# Reading an acidic, aromatic surface: a designed minibinder against Imm1

A lone phenylalanine, carried on a loop beside two acidic residues, gives this binding site its character. The target is the immunity protein Imm1 from Amycolatopsis; immunity proteins typically protect a cell from a partner toxin. Structures and effects alike are computed, not measured: they are what a structure prediction model leads us to expect, and real binding may differ.

Target sequence: MQLSVDTWDGVHVSFVEIGEPTLEQVLEAVDQLDSKIHTEVSVRRDEPFEYLTIAGGPEYFLVSGEGRDGSFPQLTTPDAGEGKVTLVVGGQSSEFNLTDVVRRDRIPGAVQQLFDGLTEDLPAPWVVE

Starting binder sequence: SALEEVKKQKEVWKKKGDSRIVALLSEAIRYLKARDNGDDDDENDNLIRFYLSRALWWVKRLVKDWKDDPLVKLIERIKNQ

Computed backbone of the complex, before any changes:
């Protein structure tokens, strides 16, 4: 499994990669996300192929990926009400509905779900396409 | 070729002004070039899939009738090869 974190210096991006990351290493990388210098963490498994991306920060995160069955899960907050937040994802500012993003306390469970596997039958509050 | 078709789509999306999709396609092009030069191992194929799948996710979000979008059709064809 491969962990990747972006680092932005103006318009230039570089990546730090860690092979065989622990849950703790992934969470440490997520804690660097500030919608400015670090905007996207990805964790990829090559066999079976699946990945999760955790983007934005520091308070709200877009959590999306591709499951081993080719589905596209996204972790949501259905009870967040109306409202929007601006996150920087892949170095680009975007506005997101609060229902489409999550707070930090949901991230450990999302990473564990990737370690256990991403499939089309994930329960709410995952939304799977 | 897959490489030439992805390059064409990168230019289409550059004209649309979406630099996030352009960046993801640029990374996919990097690994498609490596594949055409003989670096066709499983890791390289997974990196091609990884960046194209992330671009696909954004197209689904940005385009109303995304199933008919030329980039979506290209990505699905590449992933199924």
């Amino acid at each position: 499994m491969q962990l990747s974190v972006d680092t932005w210096d103006g318009v230039h991006v570089s990546f730090v990669e860690i092979g065989e990351p622990t849950l703790e290493q992934v969470l440490e990388a997520v804690d660097q996300l500030d919608s400015k210098i670090h905007t996207e963490v990805s964790v990829r498994r090559d066999e079976p192929f699946e990945y999760l991306t955790i983007a934005g920060g520091p308070e709200y995160f877009l959590v999306s990926g591709e499951g081993r069955d080719g589905s596209f899960p996204q972790l949501t907050t259905p009870d967040a009400g109306e409202g929007k937040v601006t996150l920087v994802v892949g170095g680009q500012s975007s506005e997101f509905n609060l229902t489409d993003v999550v707070r930090r306390d949901r991230i450990p469970g999302a990473v564990q779900q990737l370690f256990d596997g991403l499939t089309e039958d994930l329960p709410a509050p995952w939304v799977v396409e | 070729s897959a490489l030439e078709e992805v390059k064409k789509q990168k230019e289409v999306w550059k004209k649309k002004g979406d630099s996030r999709i352009v960046a993801l396609l640029s990374e996919a092009i990097r690994y498609l070039k490596a594949r055409d030069n003989g670096d066709d191992d499983d890791e390289n194929d997974n990196l091609i899939r990884f960046y194209l799948s992330r671009a696909l996710w954004w197209v689904k979000r940005l385009v109303k009738d995304w199933k008919d979008d030329p980039l979506v059709k290209l990505i699905e064809r590449i992933k199924n090869q």

The phenylalanine is the target's Phe49, and its acidic neighbors are Asp46 and Glu47. Around them, strands present Glu40, Arg44, Tyr51, Glu66, Phe72 and Phe96. The 81-residue binder meets this surface mostly with helix 3, helped by helix 2 and, near the edge, helix 4. Each variant below is compared with the incumbent, the best design so far.

## 1. Arg20, Asn46 and Leu47

With leucine in place of Arg20, phenylalanine in place of Asn46 and isoleucine in place of Leu47, the binder is predicted to underperform the incumbent by a wide margin, and the incumbent stays. On helix 2, Arg20 hydrogen-bonds to the target's Ser94 and to the backbone of Val89 and Gln92; Leu20 only packs on Gly90 and Gln92. On helix 3, Phe46 loses a bond to Asp46's backbone, and Ile47 hardly reaches Arg44. Lost polar contacts probably contribute, but the three swaps can't be separated.

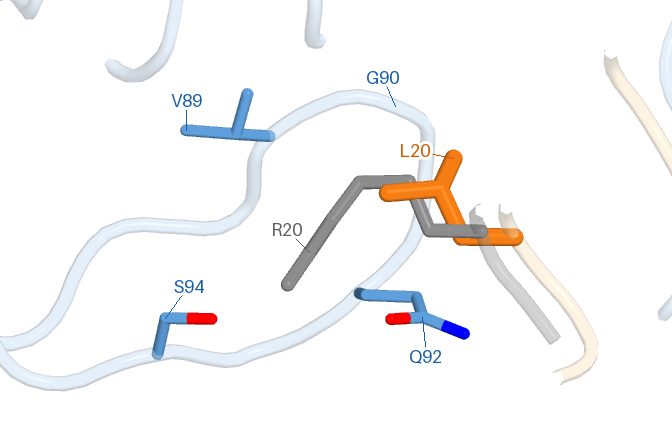
Leucine in place of Arg20 (new side chain orange, old one gray), with the target's Val89, Gly90, Gln92 and Ser94 in blue. Here and below, any dashes link polar atoms that lie close in one sampled model; the discussion ignores those that don't recur across predictions.

## 2. Arg20, Leu47 and Ser53

When tyrosine in place of Arg20, tryptophan in place of Leu47 and tryptophan in place of Ser53 are applied together, contact with the target is expected to weaken greatly. The incumbent stays. In it, helix 3 sets Leu47 against the target's Arg44 and Ser53 against Tyr51 and Glu66. The variant's placement is too uncertain to read contacts from. Two bulky tryptophans may crowd the interface, but no single swap can be blamed.

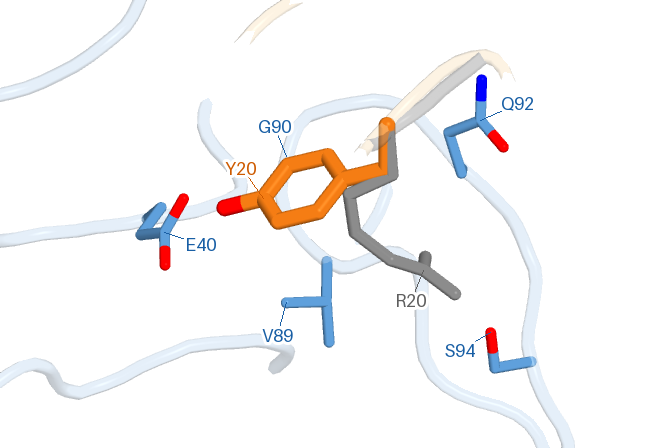
Tyrosine in place of Arg20, laid onto the earlier design's pose, near the target's Glu40, Val89, Gly90, Gln92 and Ser94.

## 3. Arg61

In the variant with lysine in place of Arg61, recognition of the target is predicted to be intact, about level with the incumbent, which is kept. Near the end of helix 3, Arg61 packs on the target's Phe96; Lys61 instead hydrogen-bonds to Gln74. Both side chains are long and positively charged, which may be why the exchange costs so little.

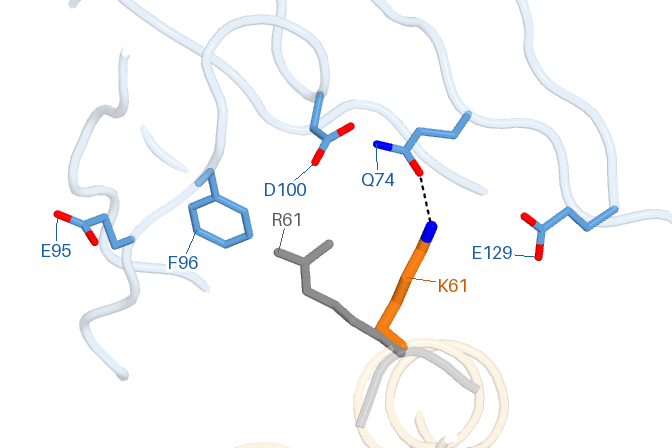
Lysine in place of Arg61, near the target's Gln74, Glu95, Phe96, Asp100 and Glu129.

## 4. Arg54

Introduced into this binder, asparagine in place of Arg54 is a predicted setback for binding, so Arg54 stays. From the middle of helix 3, Arg54 forms a salt bridge with the target's Glu40 and packs on Tyr51. Asn54 keeps only the packing. The likely reason is charge: asparagine has none to offer the acidic Glu40.

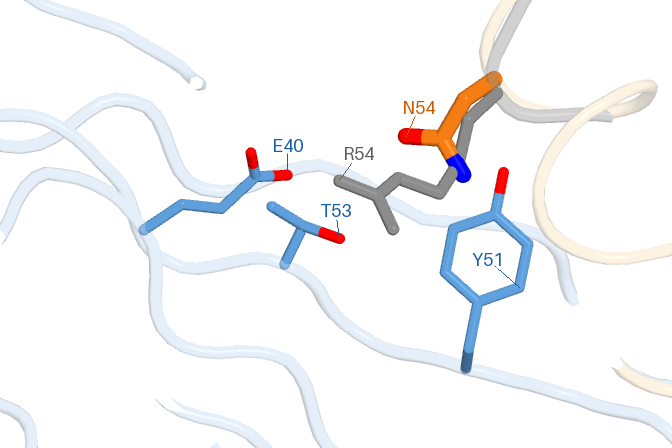
Asparagine in place of Arg54, near the target's Glu40, Tyr51 and Thr53.

## 5. Leu56

In simulations of the complex, the variant with tyrosine in place of Leu56 is predicted to bind more favorably than the incumbent. It becomes the new incumbent, carrying Tyr56 forward. This helix 3 position packs on the target's Phe72 both before and after, but now sets one aromatic ring against another, a plausible source of the gain. Elsewhere, the binder's Asp18 and Asn46 pick up hydrogen bonds to the target's Gln92 and Asp46.

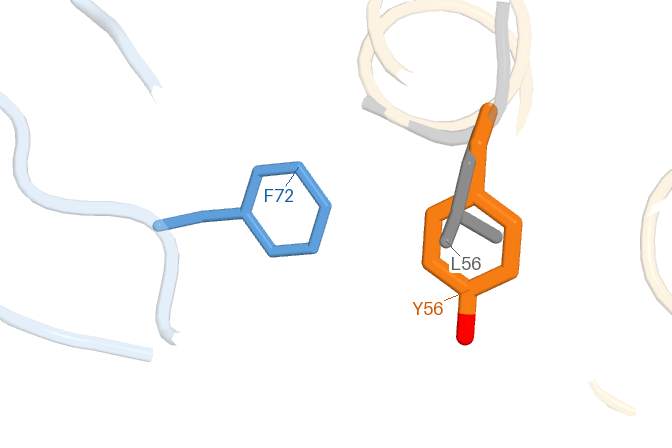
Tyrosine in place of Leu56, near the target's Phe72.

## 6. Arg61 again

With lysine in place of Arg61, now beside Tyr56, the binder is predicted to match the incumbent, which again stays. Here Arg61 has more to lose: a hydrogen bond to the backbone of the target's Glu95, packing on Phe96 and a salt bridge with Asp100. Lys61 holds no steady contact. That the predicted result barely moves suggests these contacts, near the end of helix 3, add little.

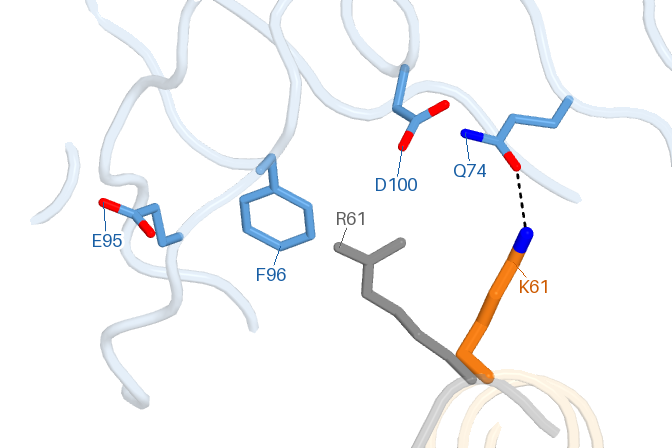
Lysine in place of Arg61 in the Tyr56 background, near the target's Gln74, Glu95, Phe96 and Asp100.

## 7. Glu43, Leu47 and Arg54

When serine in place of Glu43, arginine in place of Leu47 and leucine in place of Arg54 are applied, contact with the target is expected to weaken severely. The incumbent stays. All three lie on helix 3. Ser43 touches nothing steadily, Arg47 pairs with the target's Glu17 but sits near the like-charged Arg44, and Leu54 gives up the salt bridge with Glu40. Poorer charge matching is a reasonable inference, shared among the swaps.

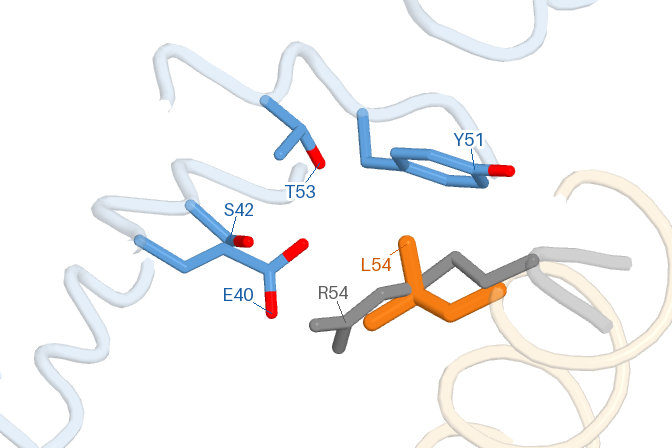
Leucine in place of Arg54, near the target's Glu40, Ser42, Tyr51 and Thr53.

## 8. Ser19, Arg20, Asn46 and Tyr56

In the variant with lysine in place of Ser19, leucine in place of Arg20, proline in place of Asn46 and arginine in place of Tyr56, recognition of the target is predicted to be far poorer. The incumbent stays. On helix 2, Lys19 bonds to the backbone of the target's Gly91, while Leu20 loses all of Arg20's hydrogen bonds. On helix 3, Pro46 loses those to Asp46, and Arg56 gains a salt bridge with Glu66. The lost hydrogen bonds may outweigh the gains, but the blame can't be divided.

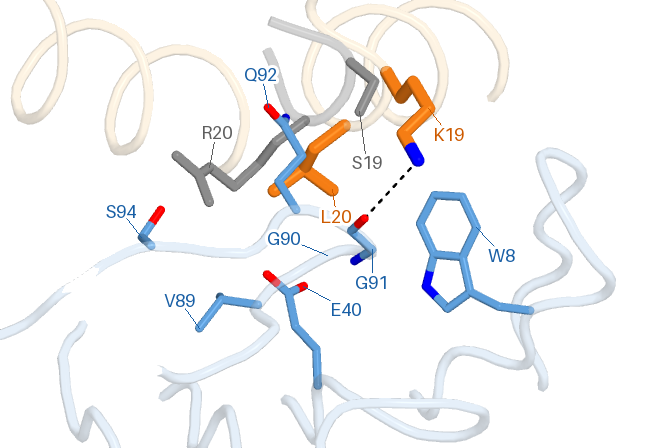
Lysine in place of Ser19 and leucine in place of Arg20, near the target's Trp8, Glu40, Val89, Gly90, Gly91, Gln92 and Ser94.

## 9. Phe50

Introduced into this binder, glutamate in place of Phe50 is a predicted neutral change for binding, and the incumbent keeps Phe50. This helix 3 residue packs on the target's Ser42, Arg44, Phe49 and Tyr51. Glu50 keeps most of that packing and adds a hydrogen bond to Ser42 and a salt bridge with Arg44. Meanwhile, the binder's Arg20 loses its bonds to the backbone of Val89 and Gln92, so gains and losses may cancel.

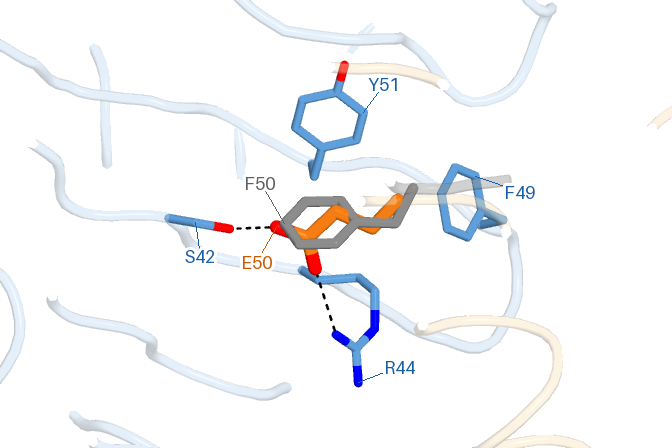
Glutamate in place of Phe50, near the target's Ser42, Arg44, Phe49 and Tyr51.

## 10. Arg49, Phe50, Trp57 and Arg61

In simulations of the complex, the variant with lysine in place of Arg49, isoleucine in place of Phe50, phenylalanine in place of Trp57 and leucine in place of Arg61 is predicted to bind far less favorably than the incumbent, which stays. In the incumbent, these helix 3 residues reach the target's Phe49, Glu66, Arg44, Phe72 and Phe96, among others. The variant settles into no trustworthy pose, so its contacts can't explain the drop or single out a swap.

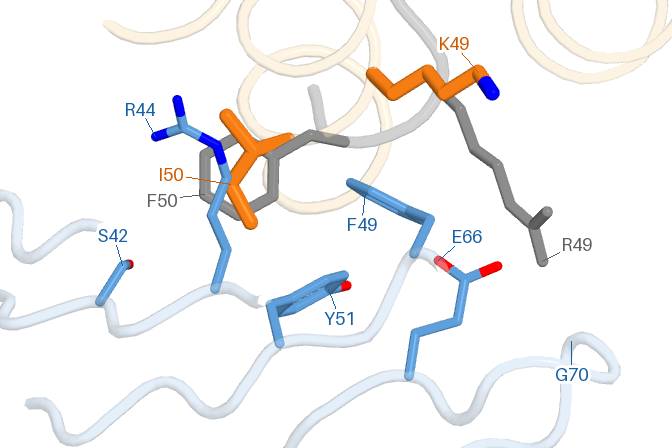
Lysine in place of Arg49 and isoleucine in place of Phe50, near the target's Ser42, Arg44, Phe49, Tyr51, Glu66 and Gly70.

## 11. Phe50 again

With tyrosine in place of Phe50, the binder is predicted to underperform the incumbent, which stays. Tyr50 still packs on the target's Arg44, Phe49 and Tyr51, and it gains a hydrogen bond to Ser42. Elsewhere, the binder's Asp18 and Asn46 lose hydrogen bonds to Gln92 and Asp46. Those losses may matter, but the contacts don't settle the question.

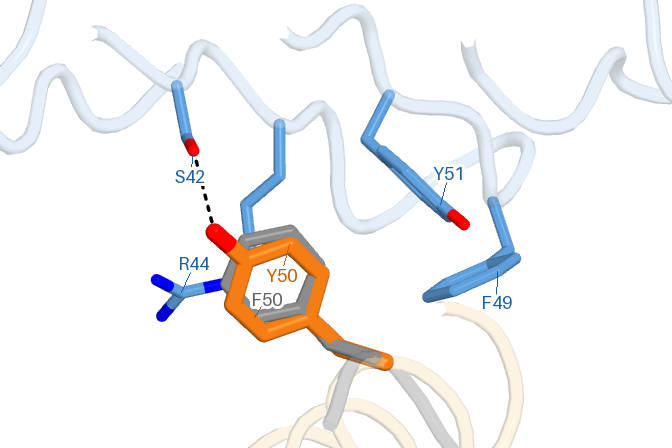
Tyrosine in place of Phe50, near the target's Ser42, Arg44, Phe49 and Tyr51.

## 12. Glu27

When tyrosine in place of Glu27 is applied, contact with the target is expected to weaken, and the incumbent stays. On helix 2, Glu27 only grazes the target's Phe15, whereas Tyr27 packs against it. Yet the binder's Arg20 stops packing on Val89, and hydrogen bonds from Asp18 and Asn46 disappear. The local gain is clear; why the whole does worse is not.

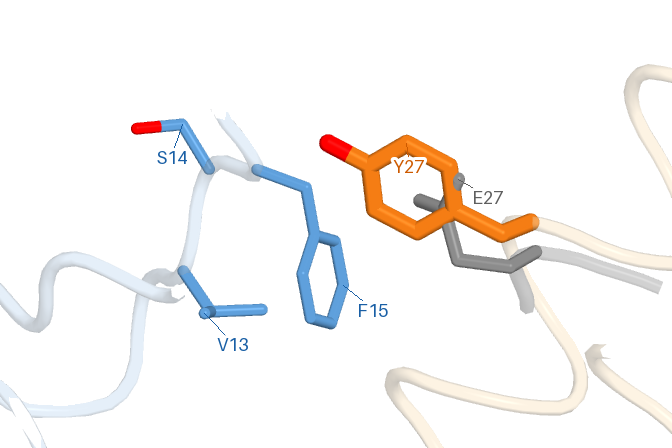
Tyrosine in place of Glu27, near the target's Val13, Ser14 and Phe15.

## 13. Ser19, Asp42 and Phe50

In the variant with lysine in place of Ser19, leucine in place of Asp42 and glutamate in place of Phe50, recognition of the target is predicted to be better. It becomes the incumbent, and all three swaps carry forward. Lys19 bonds to the backbone of the target's Gly91, Leu42 lightly touches Asp46 and Glu47, and Glu50 pairs with Arg44. Since glutamate at 50 alone was predicted neutral, the gain may lie in the combination, and the credit belongs to the set.

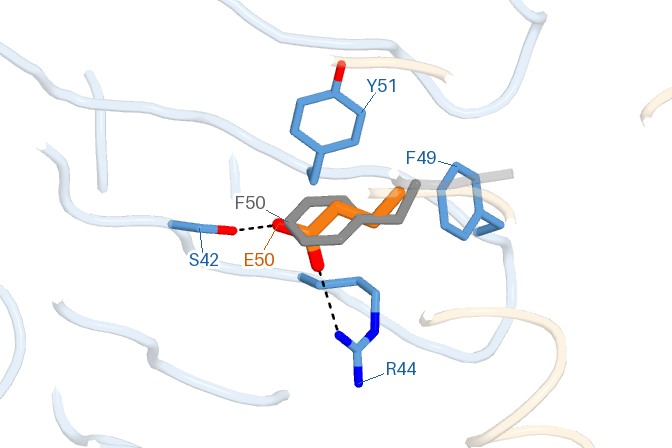
Glutamate in place of Phe50, introduced alongside two other swaps, near the target's Ser42, Arg44, Phe49 and Tyr51.

## 14. Asn46, Leu47 and Glu50

Introduced into this binder, the set of proline in place of Asn46, tyrosine in place of Leu47 and phenylalanine in place of Glu50 is a predicted setback for binding. The incumbent stays. Pro46 loses the hydrogen bonds to the target's Asp46, and Phe50 loses the salt bridge with Arg44, while Tyr47 gains a bond to Glu17. Fewer polar partners may explain the decline, without isolating one swap.

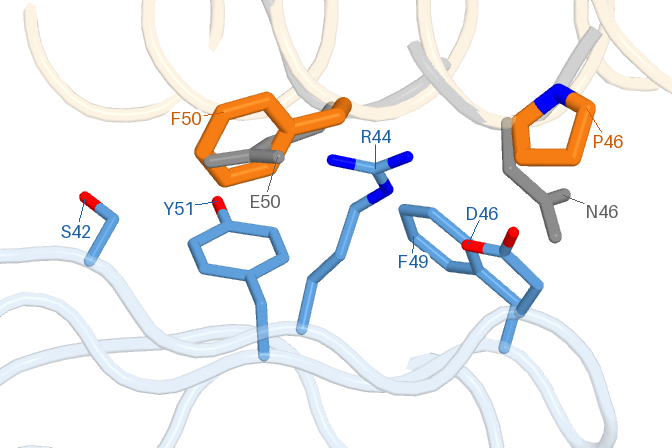
Proline in place of Asn46 and phenylalanine in place of Glu50, near the target's Ser42, Arg44, Asp46, Phe49 and Tyr51.

## 15. Arg20, Lys33, Arg61 and Glu76

In simulations of the complex, the variant with tyrosine in place of Arg20, glutamate in place of Lys33, lysine in place of Arg61 and phenylalanine in place of Glu76 is predicted to bind more favorably than the incumbent. It takes over, with all four swaps. On helix 2, Tyr20 bonds to the target's Glu40 and packs on Val89, Gly90 and Gln92; Glu33 touches nothing. On helix 3, Lys61 reaches Ser94, Glu95 and Phe96, and on helix 4, Phe76 packs on Phe72. Added aromatic packing may help, though the credit is shared.

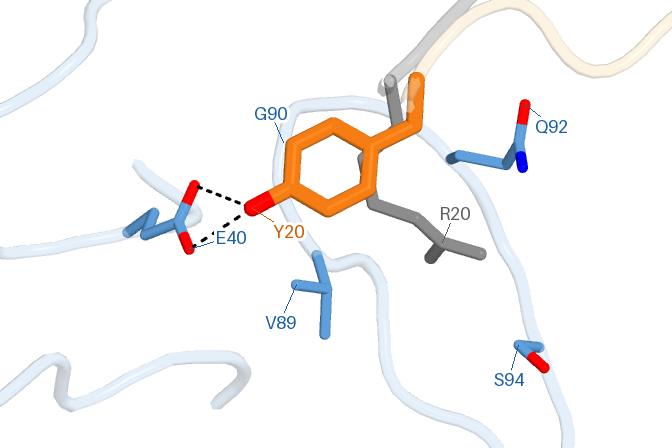
Tyrosine in place of Arg20, near the target's Glu40, Val89, Gly90, Gln92 and Ser94.

## 16. Glu50

With serine in place of Glu50, the binder is predicted to underperform the incumbent, which stays. Glu50 hydrogen-bonds to the target's Ser42, pairs with Arg44 and packs on Phe49 and Tyr51. Ser50 keeps only the contact with Phe49. It is probably too short, and lacks the charge, to replace the rest.

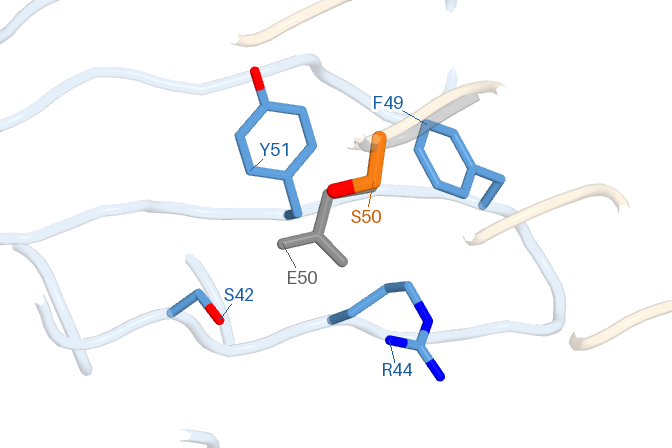
Serine in place of Glu50, near the target's Ser42, Arg44, Phe49 and Tyr51.

## 17. Trp58

When tyrosine in place of Trp58 is applied, contact with the target is expected to weaken greatly, and the incumbent stays. Trp58, on helix 3, packs on the target's Val89, Gln92, Ser94 and Phe96; Tyr58 reaches only Val89. Tyrosine's smaller ring system likely covers too little of this surface.

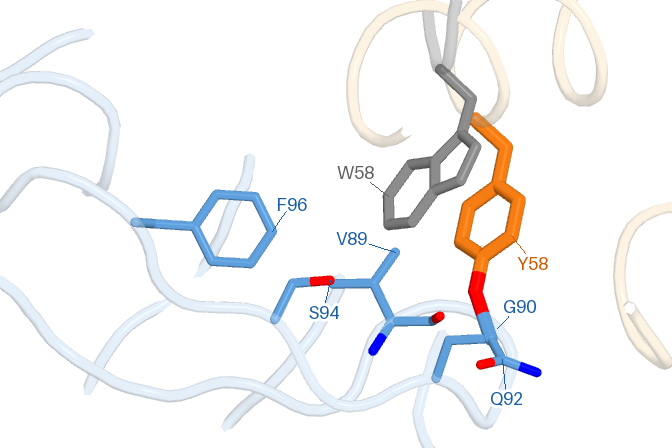
Tyrosine in place of Trp58, near the target's Val89, Gly90, Gln92, Ser94 and Phe96.

## The final design

The overall best is the variant from section 15, predicted to be far better than the starting binder. It carries Lys19, Tyr20, Glu33, Leu42, Glu50, Tyr56, Lys61 and Phe76.

Final binder sequence: SALEEVKKQKEVWKKKGDKYIVALLSEAIRYLEARDNGDDDLENDNLIREYLSRAYWWVKKLVKDWKDDPLVKLIFRIKNQ

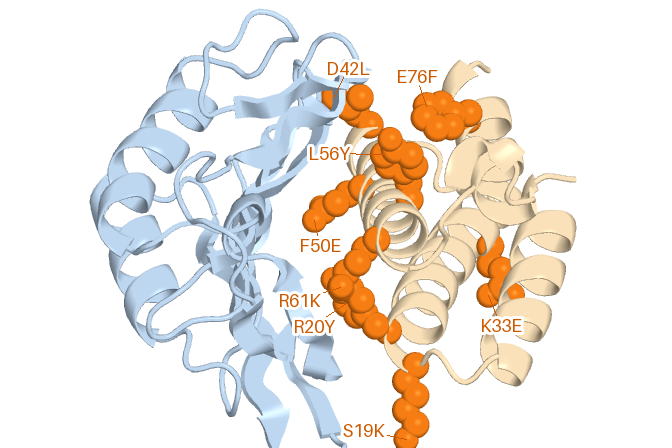
The complete final complex, with the target in pale blue, the binder in pale orange and the side chains that differ from the start as orange spheres.

## What this target wants from a binder

The predictions favor a helix 3 that matches charges in the middle and offers broad aromatic rings further along. The clearest evidence comes from swaps made alone. Position 54 wants arginine for the target's Glu40, position 56 prefers tyrosine to leucine against Phe72, and position 58 wants the full breadth of tryptophan.

Position 50 is subtler. Glutamate, facing Arg44, merely equals phenylalanine when tested alone, but it belongs to a set that improves the predicted result. Tyrosine does worse than phenylalanine, and serine worse than glutamate.

Other lessons are tentative because swaps came together. Asparagine at 46 and leucine at 47 look worth keeping, since every set replacing them does worse. At position 20, leucine appears only in sets that do much worse, while tyrosine appears in one poor set and one good one, so its value may depend on its companions. Position 61 accepts arginine or lysine equally when tested alone.

The predictions advise against giving up the charge at 54, shrinking the side chain at 50 or 58, or adding tyrosine at 27 just to gain a contact. A new local contact is no guarantee of a better interface.